Side-chain changes in a minibinder designed against a WapI family immunity protein

Target, from Deinococcus pimensis (possibly one domain of the protein): MQLQDGRVSFSLDITNYQFPQIDNDAWEADWLNIRVRLQYAEHTWTHDDPSLTTFEVQAWTDWLEDVAQHLDTFAAWRRSRLTTMIAFTEPNLCFEVLDHHPTGAPATLRVYLGLESRPPFFALLNHVGPDSNPDDVWIEFPLDGRTLRRTIDRLREQLERYPVRVGLPHIPPTT

Starting binder, 64 residues: LEEFIEDFRRKADYMGAFIVYLIERFFESGGNDSDLRREIVRKIKRLTYFVDRFLRELRRILRR

Co-folded model of the target and the binder:
């Protein structure tokens, strides 16, 4: 995915499976090496981390489709939901869709960066708050129908290259 | 609220089960795989962070 607002950008790409040779183990087959590239004014940073699974990218794509279907009434739709945050089993990345960007876009995509995914220049970014635990940093981008379609199409293209191999393992109840 | 809590529970269960899987692999290797030890520690730290973020989001939801 590629997001841009002036001199601020965020990109996320799948570079490979974390364990390319392990295609039949429910715990190892679907983890992805994720490359995040961040620009904030003159500062740039690239970070590679095995932070998403194939089935989480699929769920994220489905979530973006749901957002796209509700853009015409986004403020009402967002208020009808408990949260519009999507989280993953690895907490390094998190996304939230918020009401209206200052540029008049129907929605805003907020990107939360935590742990090793915080850039060295995180002090220049927005913080959740000094008293918050955890204190993530975040950046925001305008989100409209064109940006959503481009993002969804890009994620689907990457899933065709790195498809689900095993899927989410069944976790038996703890007794 | 139920959906939010269930989503958290499912993800925490997945992370917990994955950590147990890695610990089992570590002992199968004879306890000498330093890369696997580092991965286990990293996943435990990430689970702690995940729980803290869930609590932060829950507090935000309950204030609405």
């Amino acid at each position: 995915m590629q997001l841009q607002d002036g001199r601020v950008s965020f990109s996320l790409d799948i570079t490979n499976y974390q364990f390319p040779q392990i295609d039949n183990d429910a715990w190892e087959a679907d983890w992805l090496n994720i490359r995040v590239r961040l620009q904030y004014a003159e500062h740039t940073w690239t970070h590679d981390d095995p932070s998403l699974t194939t089935f989480e990218v699929q769920a994220w794509t489905d979530w973006l489709e749901d957002v796209a279907q509700h853009l015409d009434t986004f403020a009402a739709w967002r208020r009808s939901r408990l949260t519009t945050m999507i989280a993953f089993t690895e907490p390094n990345l998190c996304f939230e869709v918020l009401d209206h960007h200052p540029t008049g876009a129907p929605a805003t995509l907020r990107v939360y960066l935590g742990l090793e995914s915080r850039p060295p220049f995180f002090a220049l970014l927005n913080h959740v708050g000094p008293d918050s635990n955890p204190d993530d940093v975040w950046i925001e981008f305008p989100l409209d129908g064109r940006t959503l379609r481009r993002t969804i199409d890009r994620l689907r293209e990457q899933l065709e290259r790195y498809p689900v191999r095993v899927g989410l393992p069944h976790i038996p109840p703890t007794t | 609220l139920e959906e939010f809590i269930e989503d958290f529970r499912r993800k925490a269960d997945y992370m917990g089960a994955f950590i147990v899987y890695l610990i089992e692999r570590f002992f199968e290797s004879g306890g000498n795989d330093s890369d696997l030890r580092r991965e286990i520690v990293r996943k435990i730290k990430r689970l702690t962070y995940f729980v803290d973020r869930f609590l932060r989001e829950l507090r935000r939801i309950l204030r609405r």

The binder has two helices. Helix 1 lies against target W27, W31 and T89. Helix 2 runs from acidic target residues (D49, E90, E116), across P91, to L82. All structures and effects are computational predictions, untested by experiment. Each trial is compared with the parent sequence, the best design up to that point. Changed residues belong to the binder, and their contact partners to the target.

1. A17->G/F18->H/I61->L. A17 rests on W27 and I171, F18 on W27 and W31, and I61 on L82. The calculation is indifferent, and the parent sequence stays. H18 keeps both tryptophan contacts and adds hydrogen bonds to E28 and the W27 backbone, while L61 still meets L82. G17 only grazes W27, so lost packing may offset the new bonds.

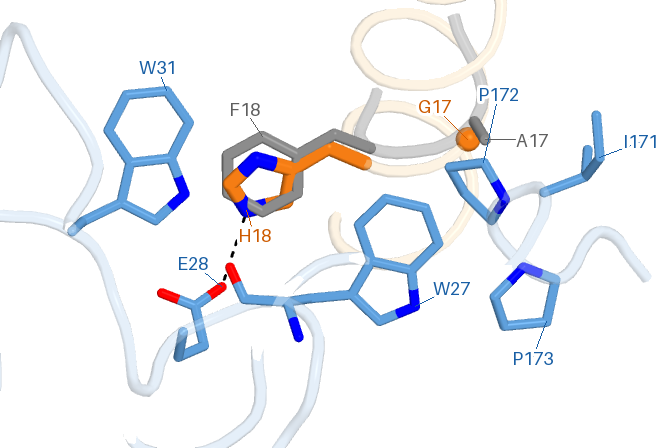
F18->H and A17->G near target W27, E28, W31 and I171, with old side chains gray, new ones orange and target residues blue. Here and below, any dashes link polar atoms that lie close in one sampled model; a bond that most other predictions lack is treated as absent in the text.

2. L1->V/K43->R. L1 touches L82, and K43 forms a salt bridge with E90. The pair is expected to hurt. Both new residues keep these contacts, leaving the decline largely unexplained, although binder D52 loses its hydrogen bond to N133.

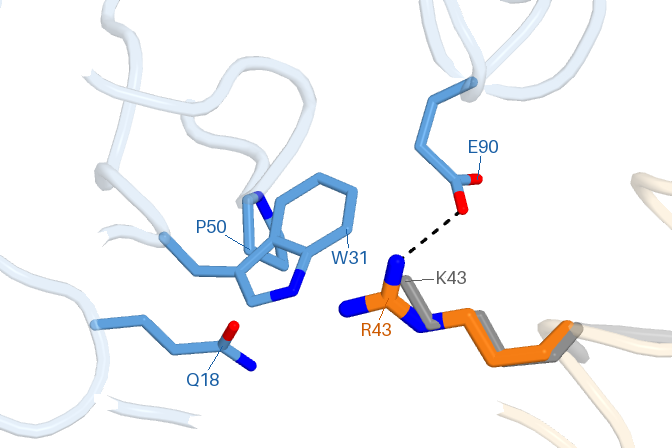
K43->R with target Q18, W31, P50 and E90.

3. F4->N/Y14->I/R53->W. F4 contacts T83, and Y14 sits among W27, W31, T89, L168, P169 and I171. R53 lies on P91, bonds to its backbone and pairs with D136. The calculation strongly disfavors this set and yields no reliable complex. Isoleucine may fill the broad hydrophobic site poorly, though any of the changes could contribute.

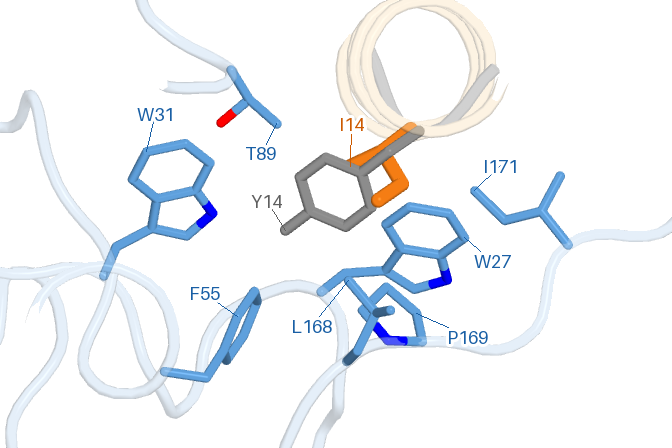
Y14->I among target W27, W31, F55, T89, L168, P169 and I171.

4. K11->Q/R42->H/R53->M. K11 lies on T89 and hydrogen-bonds to the A87 backbone, R42 brushes D49 and E90, and R53 engages P91 and D136. These changes are disfavored, and the binding mode becomes uncertain. Removing three positive charges beside an acidic surface is one possible cause.

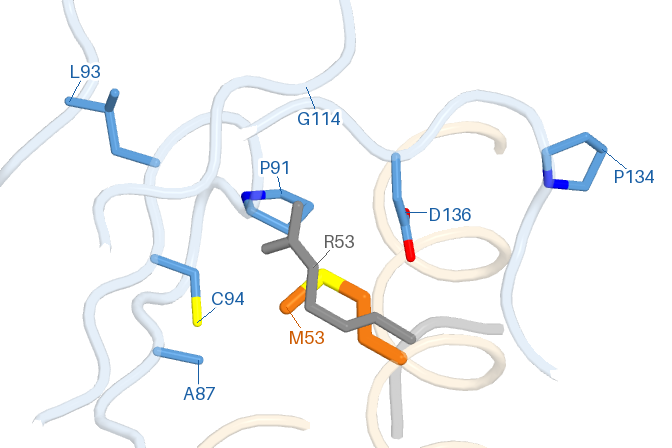
R53->M with target P91, C94, P134 and D136.

5. R46->L/I61->L/R64->K. R46 makes salt bridges with D49, E90 and E116 and a hydrogen bond to N92. I61 touches L82, and R64 bonds to the backbone of R81 and L82. The combination is expected to hurt, with no dependable placement of the binder. The other two changes are conservative, so suspicion falls on L46, which cannot pair with carboxylates.

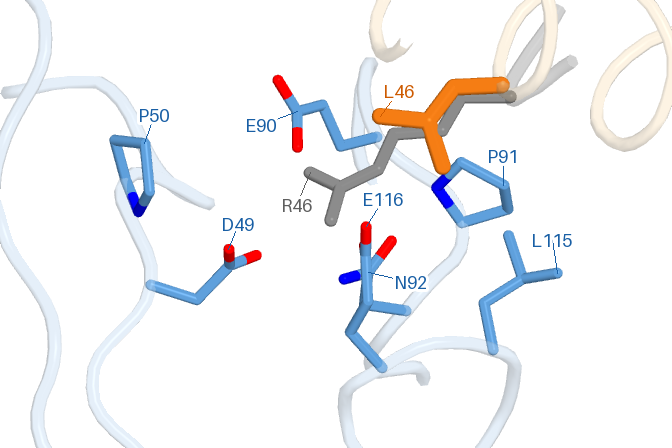
R46->L with target D49, E90, N92 and E116.

6. Y14->W/Y21->R/E57->D. Y14 occupies the site beside W27 and W31. Y21 lies on W27 and E28 and hydrogen-bonds to D25, while E57 bonds to T83 near the like-charged E96. The calculation disfavors the trio and leaves the complex unsettled. Tryptophan may be too bulky at 14, or arginine a poor replacement for the ring at 21.

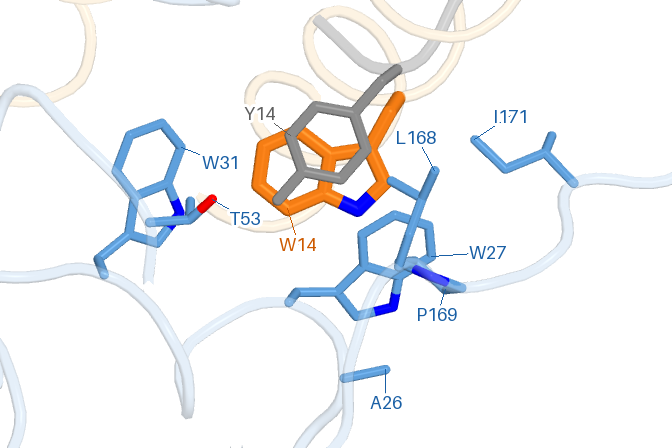
Y14->W among target W27, W31, L168, P169 and I171.

7. K11->N/A17->Y/R46->Y. K11 reaches A87 and T89, A17 sits against W27 and I171, and R46 ties into the acidic cluster. Together the changes are expected to hurt, and no convincing complex emerges. Tyrosine cannot replace the salt bridges at 46 and may crowd the target at 17.

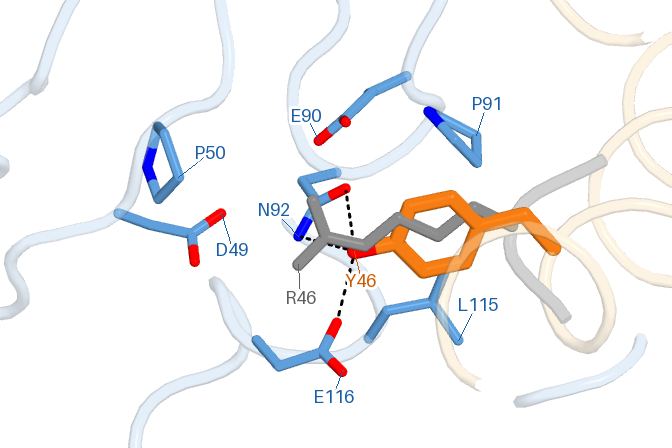
R46->Y with target D49, E90, N92 and E116.

8. L1->W/F18->L/D52->Y. L1 meets L82, F18 lies against W27 and W31, and D52 hydrogen-bonds to N133. This variant is disfavored, and its position on the target is doubtful. Losing the ring beside two tryptophans could matter, as could either of the larger side chains.

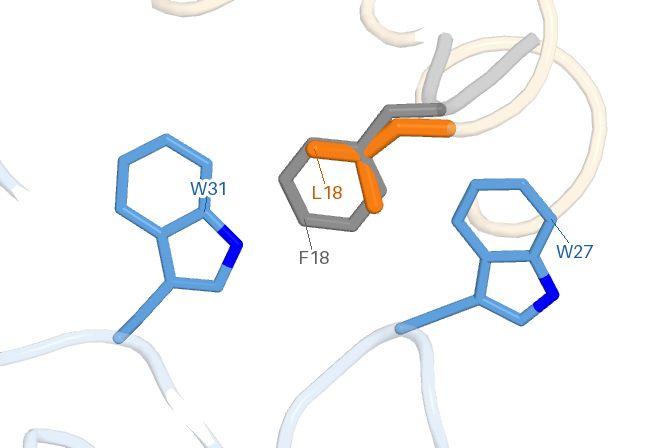
F18->L beside target W27 and W31.

9. F18->H/E39->R. F18 contacts W27 and W31, whereas E39 has no lasting partner. The calculation strongly favors the pair, which enters the parent sequence. H18 retains the ring contacts and hydrogen-bonds to the W27 backbone. R39 lies on F19 and forms a salt bridge with E28. Since H18 brought no net gain in trial 1, the charge reversal may matter most, but neither change is tested alone.

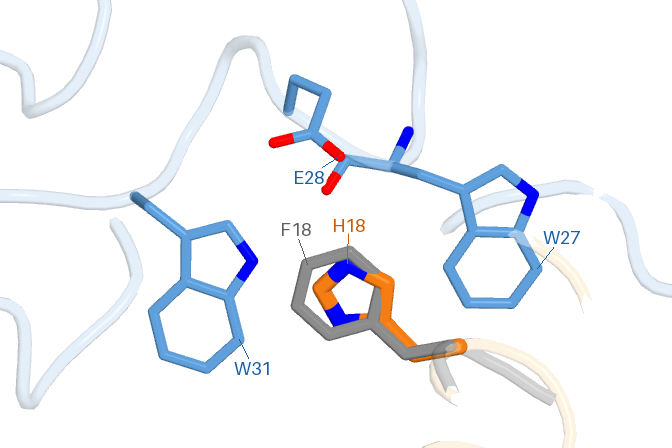
F18->H with target W27, E28 and W31.

10. M15->A/K45->R/R53->L. M15 rests on T89, K45 pairs with E116, and R53 engages P91, C94 and D136. The set is expected to help, and all three changes are carried forward. A15 barely reaches T89, R45 keeps the salt bridge, and L53 lies on P91. Binder Y14 and H18 gain hydrogen bonds to W31 and E28. Nonpolar contact with the proline apparently suffices at 53, so the lost arginine alone is unlikely to explain trials 3 and 4.

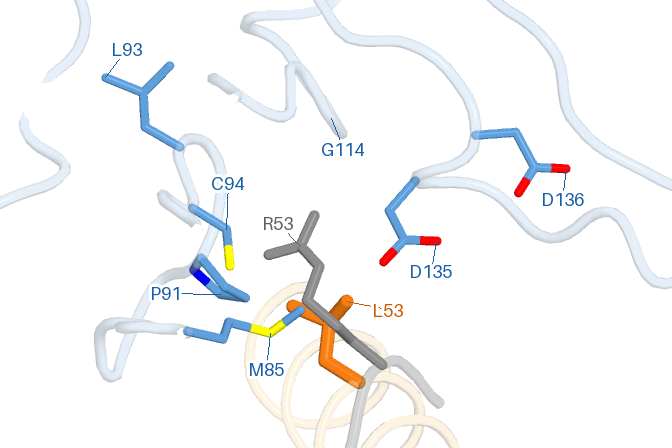
R53->L with target M85, P91, C94 and D136.

11. K11->T/Y14->D. K11 contacts A87 and T89, and Y14 sits in its hydrophobic site, now including F55, with a hydrogen bond to W31. These changes are expected to hurt badly, and the model finds no reliable arrangement. Aspartate probably costs much of the packing while putting a charge among nonpolar groups; the shorter T11 may add to the loss.

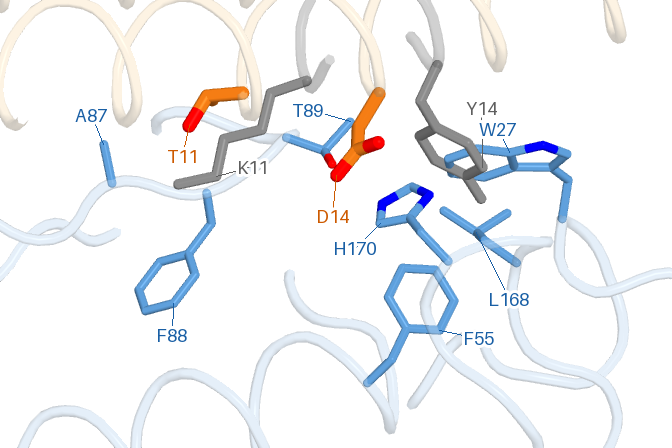
Y14->D and K11->T with target W27, F55, A87, T89 and L168.

12. Y14->F/I61->E. Y14 packs around and bonds to W31, and I61 touches L82 and T83. The predicted effect is neutral, so the parent sequence is retained. F14 preserves all the packing without the hydrogen bond, suggesting that the ring matters more than the hydroxyl. E61 still reaches L82.

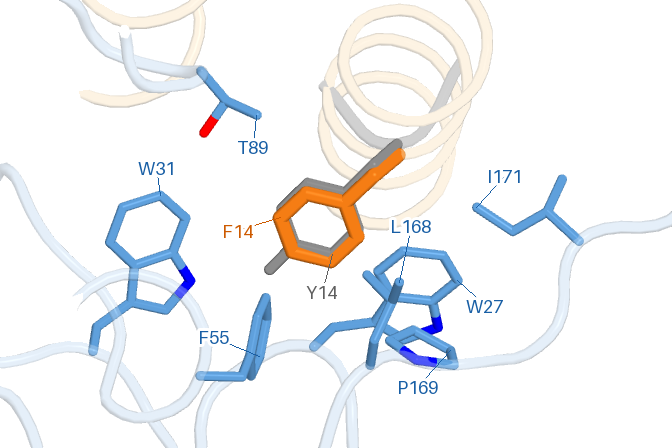
Y14->F among target W27, W31, F55, T89, L168 and P169.

13. D13->E/H18->F/L22->V. D13 and L22 only skim I171 and E28, respectively, while H18 hydrogen-bonds to E28 and the W27 backbone. The variant is strongly disfavored and has no trustworthy binding mode. Phenylalanine cannot make those bonds, which suggests that histidine contributes in this background, although the two peripheral changes are not excluded.

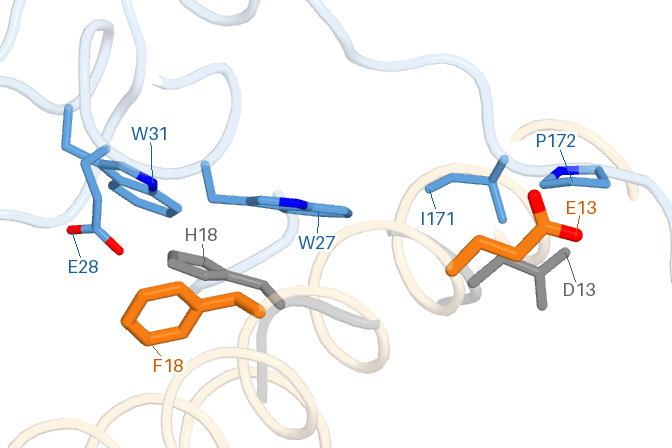
H18->F and D13->E, overlaid on the parent's pose, with target W27, E28, W31 and I171.

14. F4->Y/L53->E. F4 touches T83, and L53 covers P91. The calculation disfavors the pair. Y4 keeps T83 and adds L82, but E53 gives up the proline contact and sits near the negative D136. Binder R56 also loses its salt bridge to D136. Charge repulsion and lost packing at 53 are the likely causes.

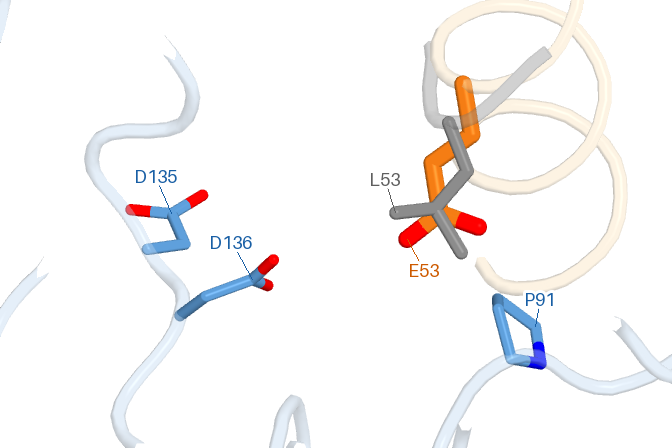
L53->E with target P91, D135 and D136.

15. H18->L/R46->F. H18 engages W27, E28 and W31, and R46 bridges D49, E90 and E116. Replacing both is expected to hurt severely, and the predicted complex is unreliable. Two polar networks lose their binder partner at once, and their shares of the effect cannot be separated.

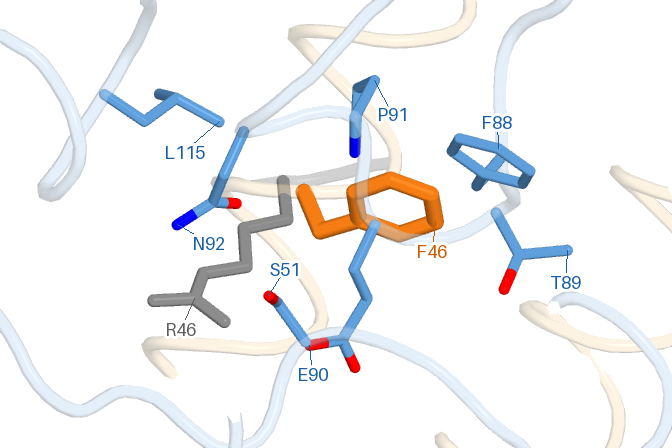
R46->F, overlaid on the parent's pose, with target E90, P91, N92 and L115.

16. K11->F/Y21->K. K11 contacts A87 and T89, and Y21 lies on W27 and E28 while bonding to D25. The calculation weighs heavily against this pair and cannot place the binder with confidence. As in trial 6, a positive charge at 21 may not make up for the ring, despite the nearby acids. Phenylalanine may also fit poorly at 11.

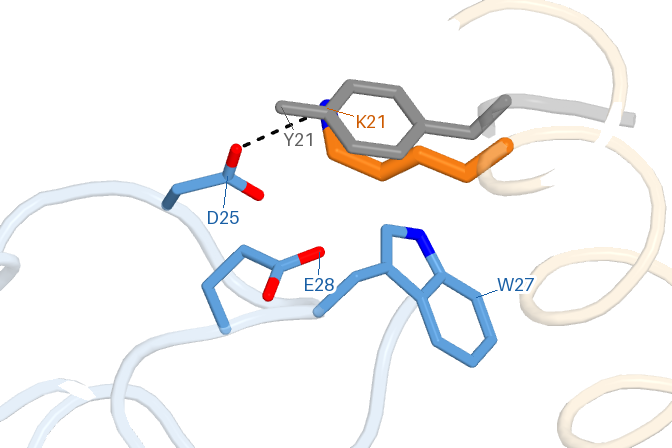
Y21->K with target D25, W27 and E28.

17. F50->L/E57->Q. F50 touches F88 and P91. E57 hydrogen-bonds to T83 and rests on M85, close to E96. The pair is favored and is carried forward. L50 keeps P91, and Q57 keeps M85 while shedding the negative charge near E96, a plausible source of the gain. Binder R46 adds a bond to the P50 backbone, and K11 trades its A87 bond for contact with F88, so a small repositioning may also contribute.

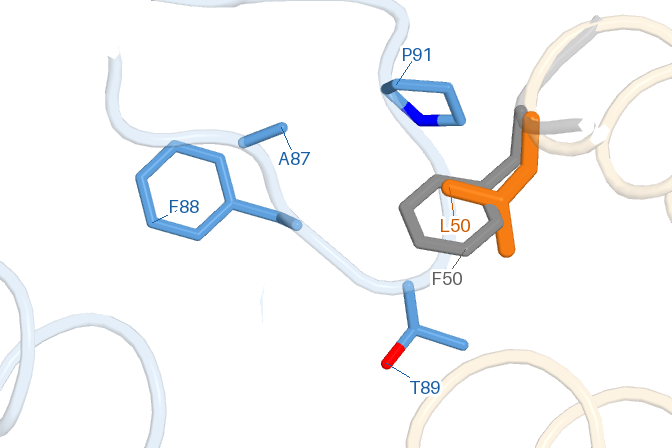
F50->L with target A87, F88, T89 and P91.

The best design combines the changes from trials 9, 10 and 17. It is strongly favored over the starting binder, and its interface is predicted with confidence.

Final binder: LEEFIEDFRRKADYAGAHIVYLIERFFESGGNDSDLRRRIVRKIRRLTYLVDLFLRQLRRILRR

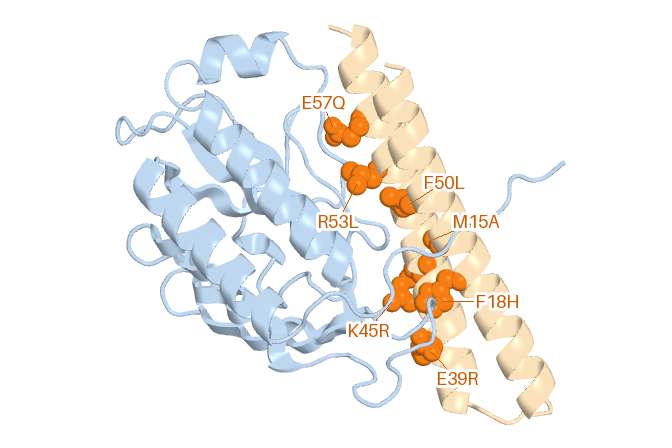
The final complex, with the target pale blue, the binder pale orange and side chains that differ from the start shown as orange spheres.

Because every trial combines changes, preferences at single positions are inferred. On helix 1, the predictions favor tyrosine or phenylalanine at 14 for the hydrophobic site around target W27 and W31. They favor histidine at 18, which both packs and hydrogen-bonds, a small residue at 17, and retention of K11 and Y21. On helix 2, they favor positive side chains facing the target's acids: R39 for E28, K43 for E90, R45 for E116 and especially R46 for the D49, E90 and E116 cluster. Leucines at binder positions 50 and 53 suit target P91, and neutral glutamine at 57 suits the surface near E96, while position 61 appears tolerant. The predictions argue against uncharged replacements for R46, a nonaromatic or oversized residue at 14, a purely nonpolar residue at 18, a basic residue in place of Y21, and an acid at 53.